# A nanobody against Micromonospora flavin reductase

The surface that this nanobody covered on Micromonospora flavin reductase consisted mostly of loops, with a few helical residues alongside. It mixed proline, leucine and methionine with charged side chains. All structures and outcomes here were computed, and none was tested experimentally.

Target sequence: MISHQLGQPPDGPTPDRPRPYPLHATPHTPLRPMWCCRACGRPWPCPMARLLLKTEYEDNQIGLAIYLCGLFYEATRDLYRLNPDDAPAPADMFARFVAWGPHRRPIIRG

Starting nanobody: QVQLQESGGGLVQPGGSLRLSCAASGFTVRSVLMSWVRQAPGEGREWVSSIFPRDGSTYYADSVKGRFTIARDNVKNTLYLLMDSLKSDDTAVYYCAKLGKLEDGVYRIQYWGQGTQVTVSS

The predicted pose of the binder on its target:
Amino acid sequence: MISHQLGQPPDGPTPDRPRPYPLHATPHTPLRPMWCCRACGRPWPCPMARLLLKTEYEDNQIGLAIYLCGLFYEATRDLYRLNPDDAPAPADMFARFVAWGPHRRPIIRG
Amino acid sequence: QVQLQESGGGLVQPGGSLRLSCAASGFTVRSVLMSWVRQAPGEGREWVSSIFPRDGSTYYADSVKGRFTIARDNVKNTLYLLMDSLKSDDTAVYYCAKLGKLEDGVYRIQYWGQGTQVTVSS
């Protein structure tokens, strides 16, 4: 029987599972260089980040595309430096960072 | 079962030093990406430093570079953050974080500790 279970302080040692992320608003922005979400800890862009970005750029699809391509470049560089042996394929990075966002680009405009 | 327990925080004057510790169990700190992350009152979380698996490459936020040192003791399975030249802007709760790899180049934060308070009087 472990004594700290019987009368421990409210904020004692870390429990067996992760504590929930704080409830107060933290931006769903990337925690670099690992590219985890600052708010929820999921790989960035997390579902909430994607929703927020699509909403913010609803009327500026070119701006969203430019922004996401810049992050794609920076994330590719960061992740390659972190672990070159596990560097993600460019197609996977494009799918992760760009393809979900600004796209419904009219191919027919040409 | 994974546990992370931070300690070593406290109240210090500007210019002072502290060493934070994170005792880990349930995994080997050398084998995973470990990070320090901090959160000041009313602010979002800020990445501080990371140490990478195996080779122990270290990375620091610009705000702490040259003042903080991340280290690990693979025998004691403990992560450290040595903080020098502390400023009032360093006041925050400091968390030890274990990251998991889901796929090549895809990381998530798996576990946080309870945090340890660092207060630098201004």

Numbering runs sequentially along each chain, without an antibody scheme, and residues belong to the binder unless assigned to the target. Each round altered the parent sequence, meaning the best design up to that point.

## 1. Val106 and Ile109

The variant with glutamate in place of Val106 and serine in place of Ile109 fell far below the parent sequence in predicted binding. In CDR3, Val106 had rested against target Pro43, while Ile109 had covered target Cys36 and Gly41. The variant could not be placed reliably, but polar groups probably suited these nonpolar contacts poorly.

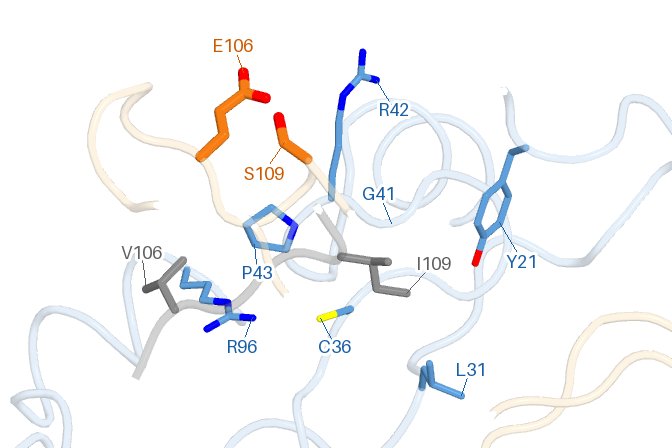
Glu106 and Ser109 overlaid on the parent pose near target Cys36, Gly41 and Pro43, with old side chains gray, new ones orange and target residues blue. These views use one predicted model apiece and draw its polar contacts as dashes; the text counts only contacts that most of the models share.

## 2. Asp104 and Arg108

Asparagine in place of Asp104, with proline in place of Arg108, was expected to lower affinity sharply. Asp104 had lain near the like-charged target Asp86, and Arg108 against target Arg42 and Pro43. No dependable complex emerged. Proline may have distorted CDR3, outweighing any relief of repulsion.

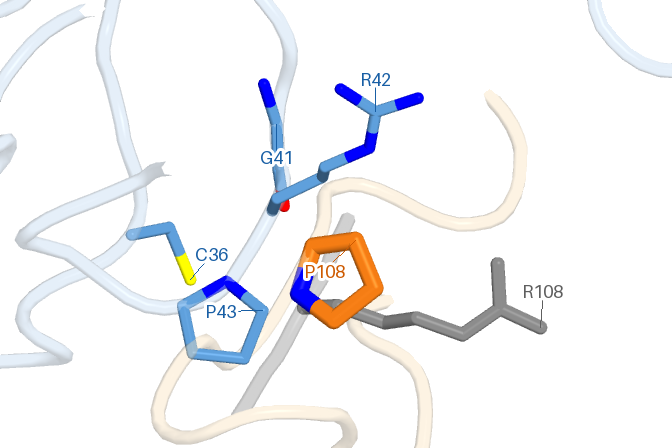
Proline in place of Arg108, overlaid on the parent pose beside target Arg42 and Pro43.

## 3. Tyr59 and Ile109

This round tried glutamate in place of Tyr59 and threonine in place of Ile109, and the prediction was reduced binding. Tyr59, in CDR2, had leaned on target Leu82. Both changes removed hydrophobic surface from contact positions, a plausible cost, although the new arrangement was uncertain.

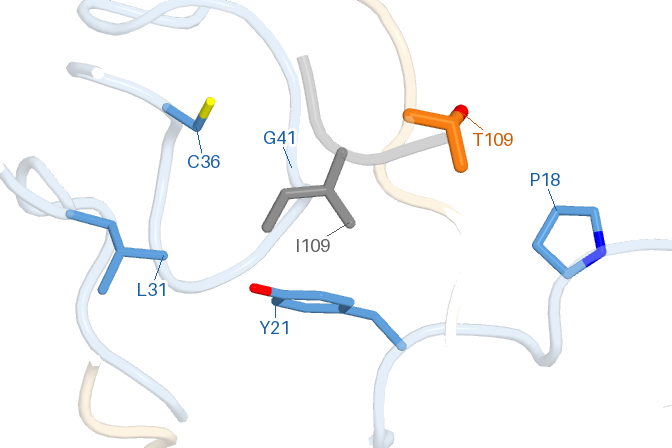
Threonine in place of Ile109, overlaid on the parent pose near target Cys36 and Gly41.

## 4. Val106 and Ile109

With glutamate in place of Val106 and tryptophan in place of Ile109, the modelled interface was likely far worse than the parent's. Its geometry remained unsettled. Tryptophan may have crowded the backbone hydrogen bond between residue 109 and target Gly41, but the glutamate shared with round 1 could have explained both losses.

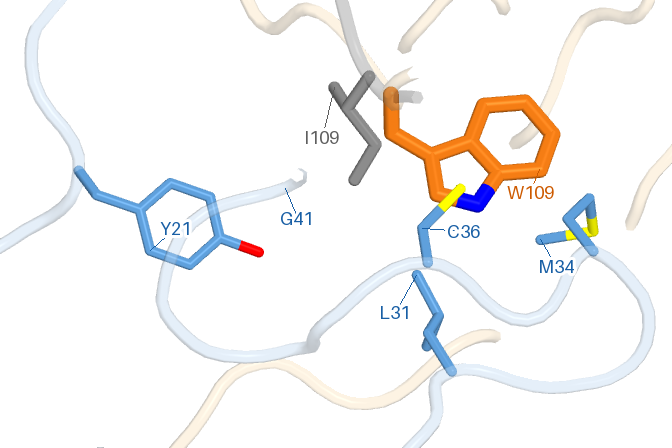
Tryptophan in place of Ile109, superimposed on the parent pose near target Met34, Cys36 and Gly41.

## 5. Ser50 and Asp104

The variant with lysine in place of Ser50 and asparagine in place of Asp104 underperformed the parent sequence in predicted binding. Ser50 had only grazed target Met34. A long, charged chain may have fitted badly beside that methionine, though there was no trustworthy structure to show it.

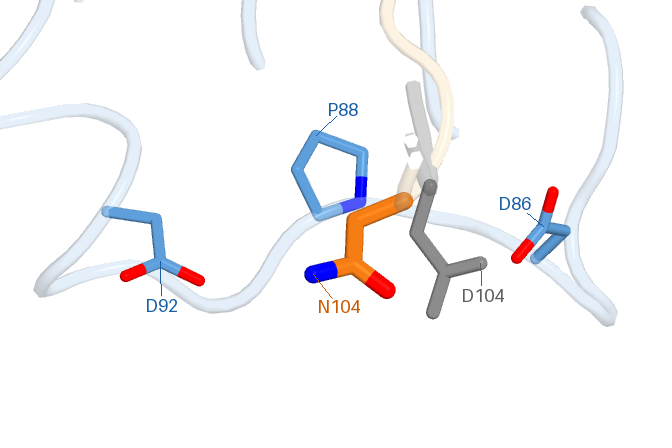
Asparagine in place of Asp104, with target Asp86, Pro88 and Asp92.

## 6. Leu33 and Leu102

Tyrosine in place of Leu33, with glycine in place of Leu102, was expected to weaken affinity greatly. Leu33, in CDR1, had made no lasting contact, whereas Leu102 had met target Pro43. The variant's placement was unresolved; glycine may have both removed that contact and loosened the loop.

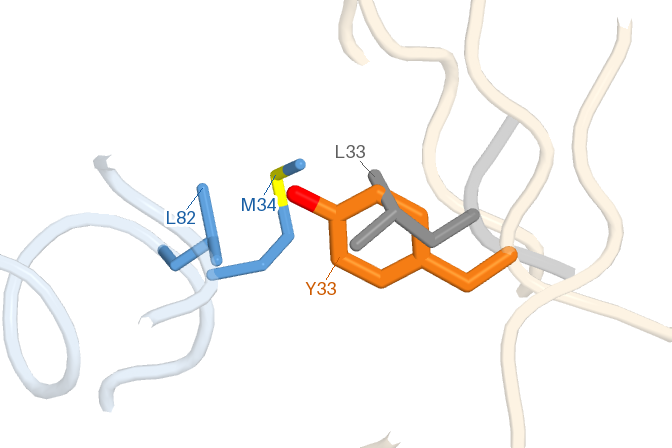
Tyrosine in place of Leu33, with target Met34 and Leu82.

## 7. Gly105 and Val106

Next came asparagine in place of Gly105 and threonine in place of Val106, for which weaker binding was predicted. The Gly105 backbone had hydrogen-bonded to target Asp86 and Arg96. Glycine permits conformations that other residues resist, so its loss perhaps strained these bonds, while threonine added polarity at the contact with target Pro43. Neither new residue could be located with confidence.

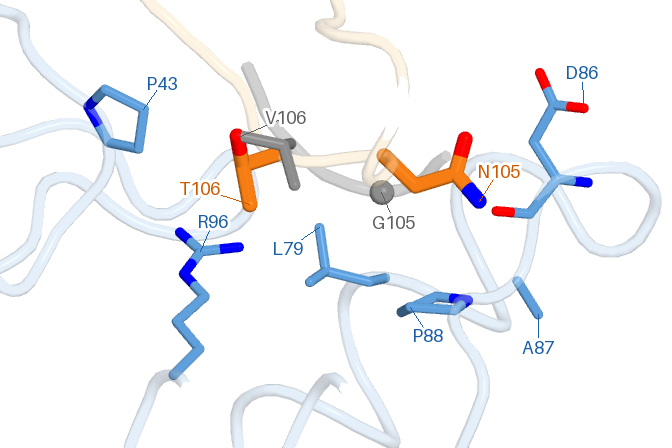
Asn105 and Thr106 overlaid on the parent pose near target Pro43, Asp86 and Arg96.

## 8. Ser50 and Asp104

With arginine in place of Ser50 and glutamate in place of Asp104, the computed interface was likely much poorer than the parent's. No clear binding mode appeared. Arginine possibly crowded target Met34, and glutamate retained the negative charge that had faced target Asp86.

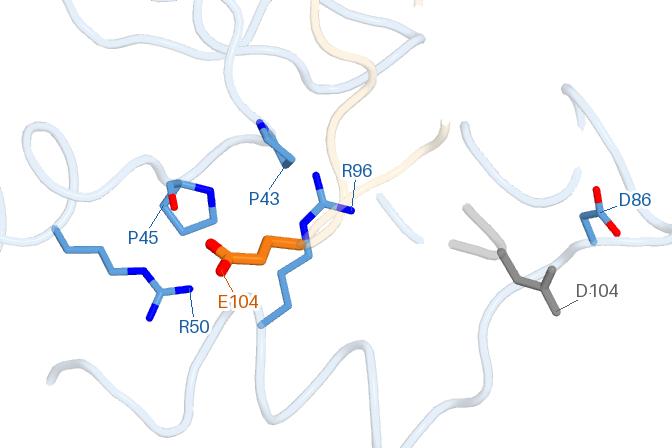
Glutamate in place of Asp104, set on the parent pose with target Asp86 and Arg96.

## 9. Asp104 and Tyr107

The variant with glutamate in place of Asp104 and serine in place of Tyr107 trailed far behind the parent sequence in modelled binding. Tyr107 had spanned target Met34 and Leu79, linking a loop to a helix. Serine was presumably too small to do so, though its position was uncertain.

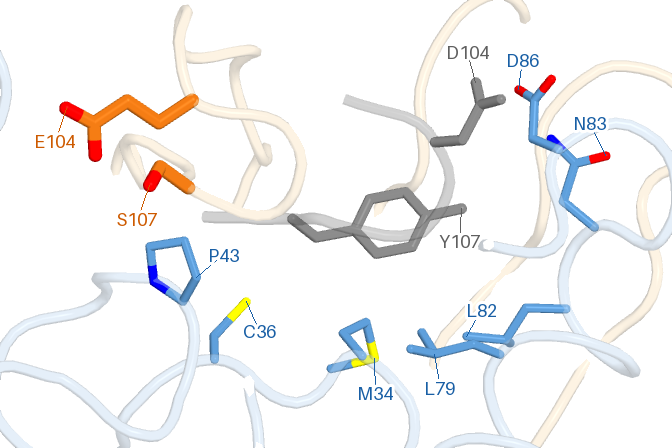
Glu104 and Ser107 overlaid on the parent pose with target Met34, Leu79 and Asp86.

## 10. Lys101 and Gln110

Alanine in place of Lys101, with arginine in place of Gln110, was expected to reduce affinity severely. Lys101 had formed a salt bridge with target Asp86, while Gln110 had lacked a steady partner. Loss of the bridge seemed the simpler explanation, although the variant gave no reliable complex.

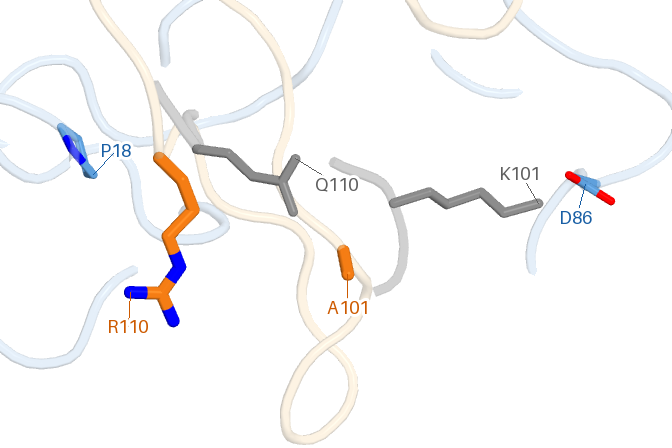
Ala101 and Arg110 superimposed on the parent pose with target Pro18 and Asp86.

## 11. Leu102 and Gly105

This round examined isoleucine in place of Leu102 and histidine in place of Gly105, and the prediction was diminished binding. The new contacts could not be established. Different branching may have disturbed the fit against target Pro43, or histidine may have hindered the backbone's approach to target Asp86.

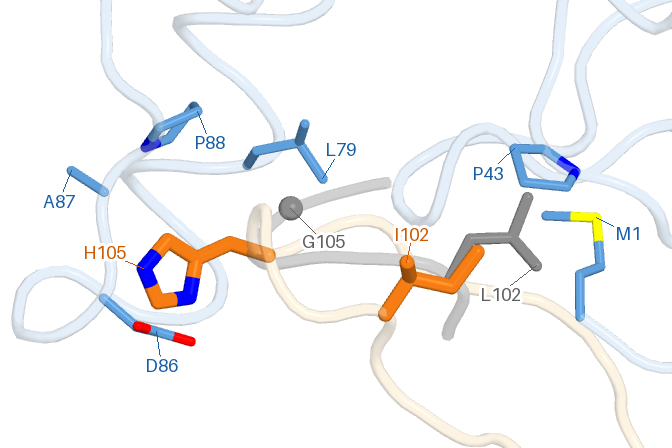
The changes to Ile102 and His105, with target Pro43, Leu79 and Asp86.

## 12. Gly105 and Ile109

With alanine in place of Gly105 and leucine in place of Ile109, the predicted interface was likely far inferior to the parent's. The original residues had made backbone-to-backbone hydrogen bonds with target Asp86 and Gly41, respectively. Even these conservative changes left the binding mode undefined, suggesting strict shape requirements at one or both sites.

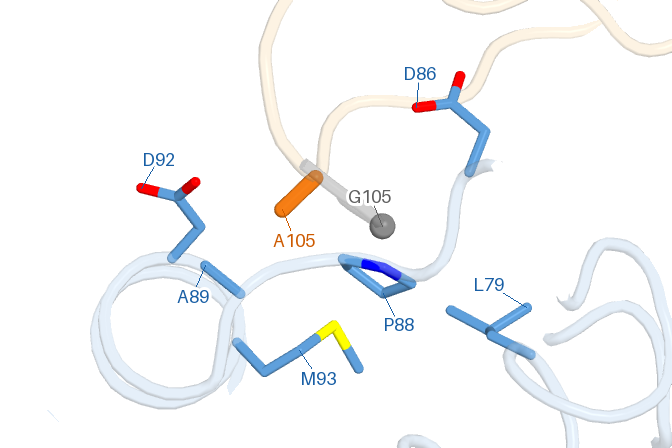
Alanine in place of Gly105, with target Leu79, Asp86 and Pro88.

## 13. Phe52 and Tyr59

The variant with asparagine in place of Phe52 and valine in place of Tyr59 far outperformed the parent sequence, still the starting design, in predicted binding. Both aromatic rings had pressed against target Leu82. Val59 kept a nonpolar contact there, while Asn52 hydrogen-bonded to that leucine's backbone and lay against target Asn83.

The binder shifted, bringing Tyr107 onto target Leu82 and settling Lys101 against target Asp86. The smaller pair may have allowed closer seating, though neither change was tested alone. Both were carried forward.

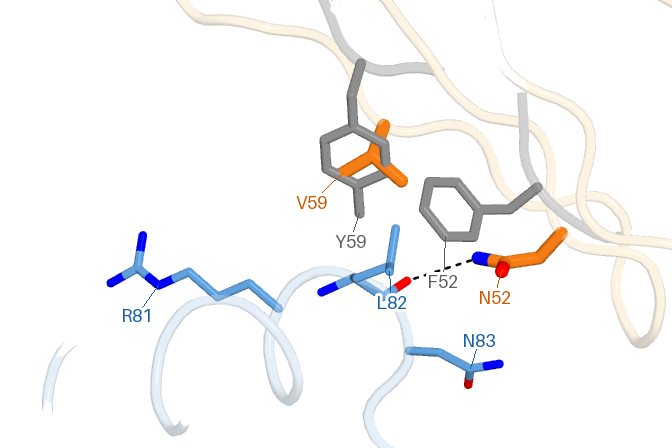
The changes to Asn52 and Val59, with target Arg81, Leu82 and Asn83.

## 14. Val59 and Asp104

Tyrosine in place of Val59, with proline in place of Asp104, was expected to lower affinity relative to the new parent sequence. The restored tyrosine touched target Arg81 and Leu82 and hydrogen-bonded to the former's backbone. Proline met target Asp86 without charge repulsion.

As the binder moved, Leu33, Trp47 and Arg54 gained contacts with target Leu82, Leu31 and Asp85, respectively, while Asn52 lost its contact with target Asn83. These mostly favorable-looking differences did not explain the decline, and the variant was dropped.

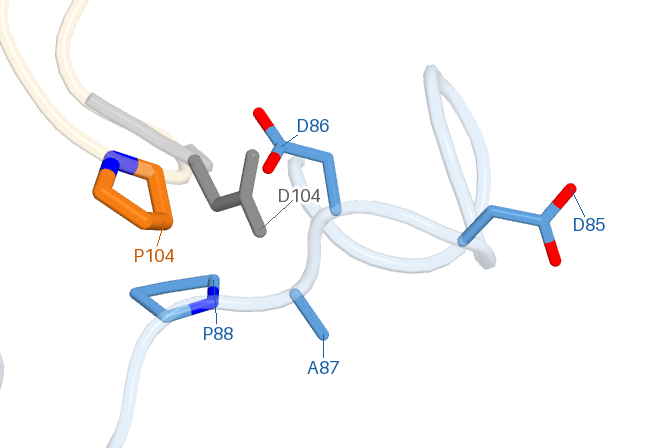
Proline in place of Asp104, with target Asp85, Asp86, Ala87 and Pro88.

## 15. Glu103 and Asp104

For glycine in place of Glu103 and proline in place of Asp104, the prediction was enhanced binding. Glu103 had made no consistent contact. In the repositioned complex, Gly103 brushed target Asp86, Pro104 skimmed target Asp86, Ala87 and Pro88, and the Gly105 backbone gained a hydrogen bond to target Asp86.

Removing acidic side chains near that aspartate, or reshaping the turn, may have helped. Proline was evidently acceptable beside glycine, so the loss in round 14 perhaps reflected Tyr59 or the retained Glu103. Both new residues entered the parent sequence.

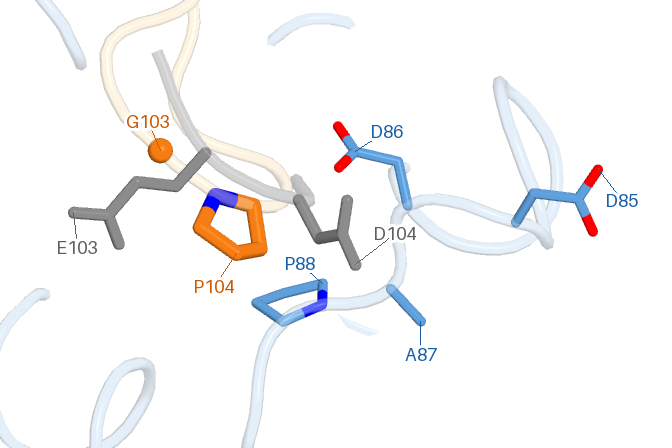
The changes to Gly103 and Pro104, beside target residues Asp85 to Pro88.

## 16. Arg108 and Tyr111

With tyrosine in place of Arg108 and lysine in place of Tyr111, the modelled interface was likely better than the parent's. Arg108 had by then made only glancing contact with target Cys36, Gly41, Arg42 and Pro43, whereas Tyr108 sat against the last two. An uncharged ring plausibly suited arginine and proline neighbors better than another positive charge. Position 111 had no stable contact before or after, but an indirect contribution remained possible. Both changes were kept.

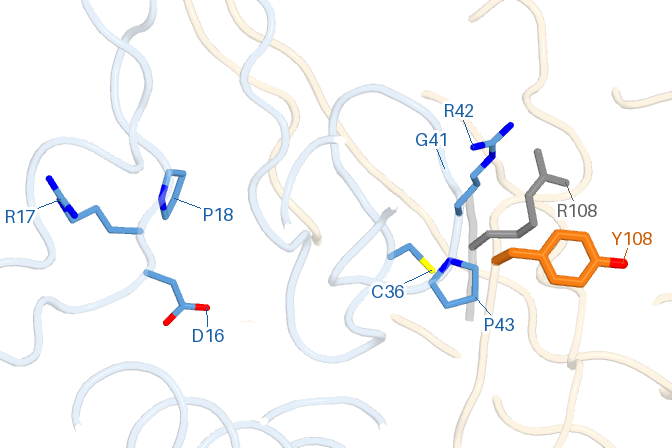
Tyrosine in place of Arg108, with target Gly41, Arg42 and Pro43.

## The resulting design

The best design combined the changes of rounds 13, 15 and 16, and its predicted binding far exceeded that of the start.

Final sequence: QVQLQESGGGLVQPGGSLRLSCAASGFTVRSVLMSWVRQAPGEGREWVSSINPRDGSTVYADSVKGRFTIARDNVKNTLYLLMDSLKSDDTAVYYCAKLGKLGPGVYYIQKWGQGTQVTVSS

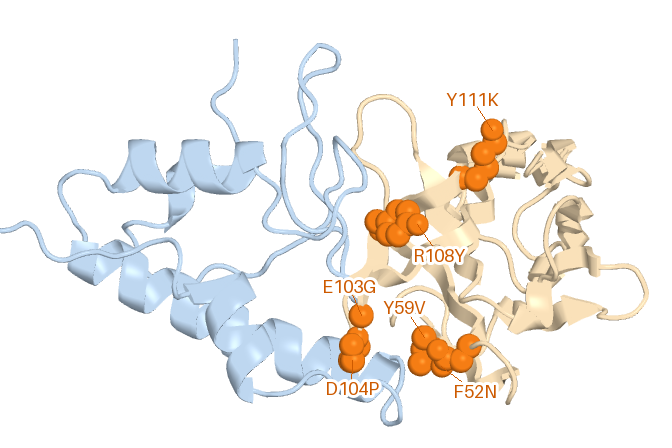
The whole final complex, with the target pale blue, the binder pale orange and side chains differing from the start as orange spheres.

## What the target asked of a binder

In the confidently modelled final complex, CDR3 carried much of the interface. The predictions favored aliphatic Leu102 and Val106 and aromatic Tyr108 around target Pro43, with Ile109 at target Cys36 and Gly41. Tyr107 bridged target Met34, Leu79 and Leu82, supported at the methionine by Leu99 and framework Trp47.

Near target Asp86, they favored positive Lys101, an uncharged glycine and proline at 103 and 104, and Gly105 for backbone hydrogen bonding. At target Leu82, polar Asn52 with compact Val59 was preferred to two aromatic rings.

Because changes came in pairs, individual preferences remained inferences. The predictions argued against long basic residues at 50, glutamate at 106, proline at 108, any side chain at 105, and giving up Lys101, Tyr107 or Ile109.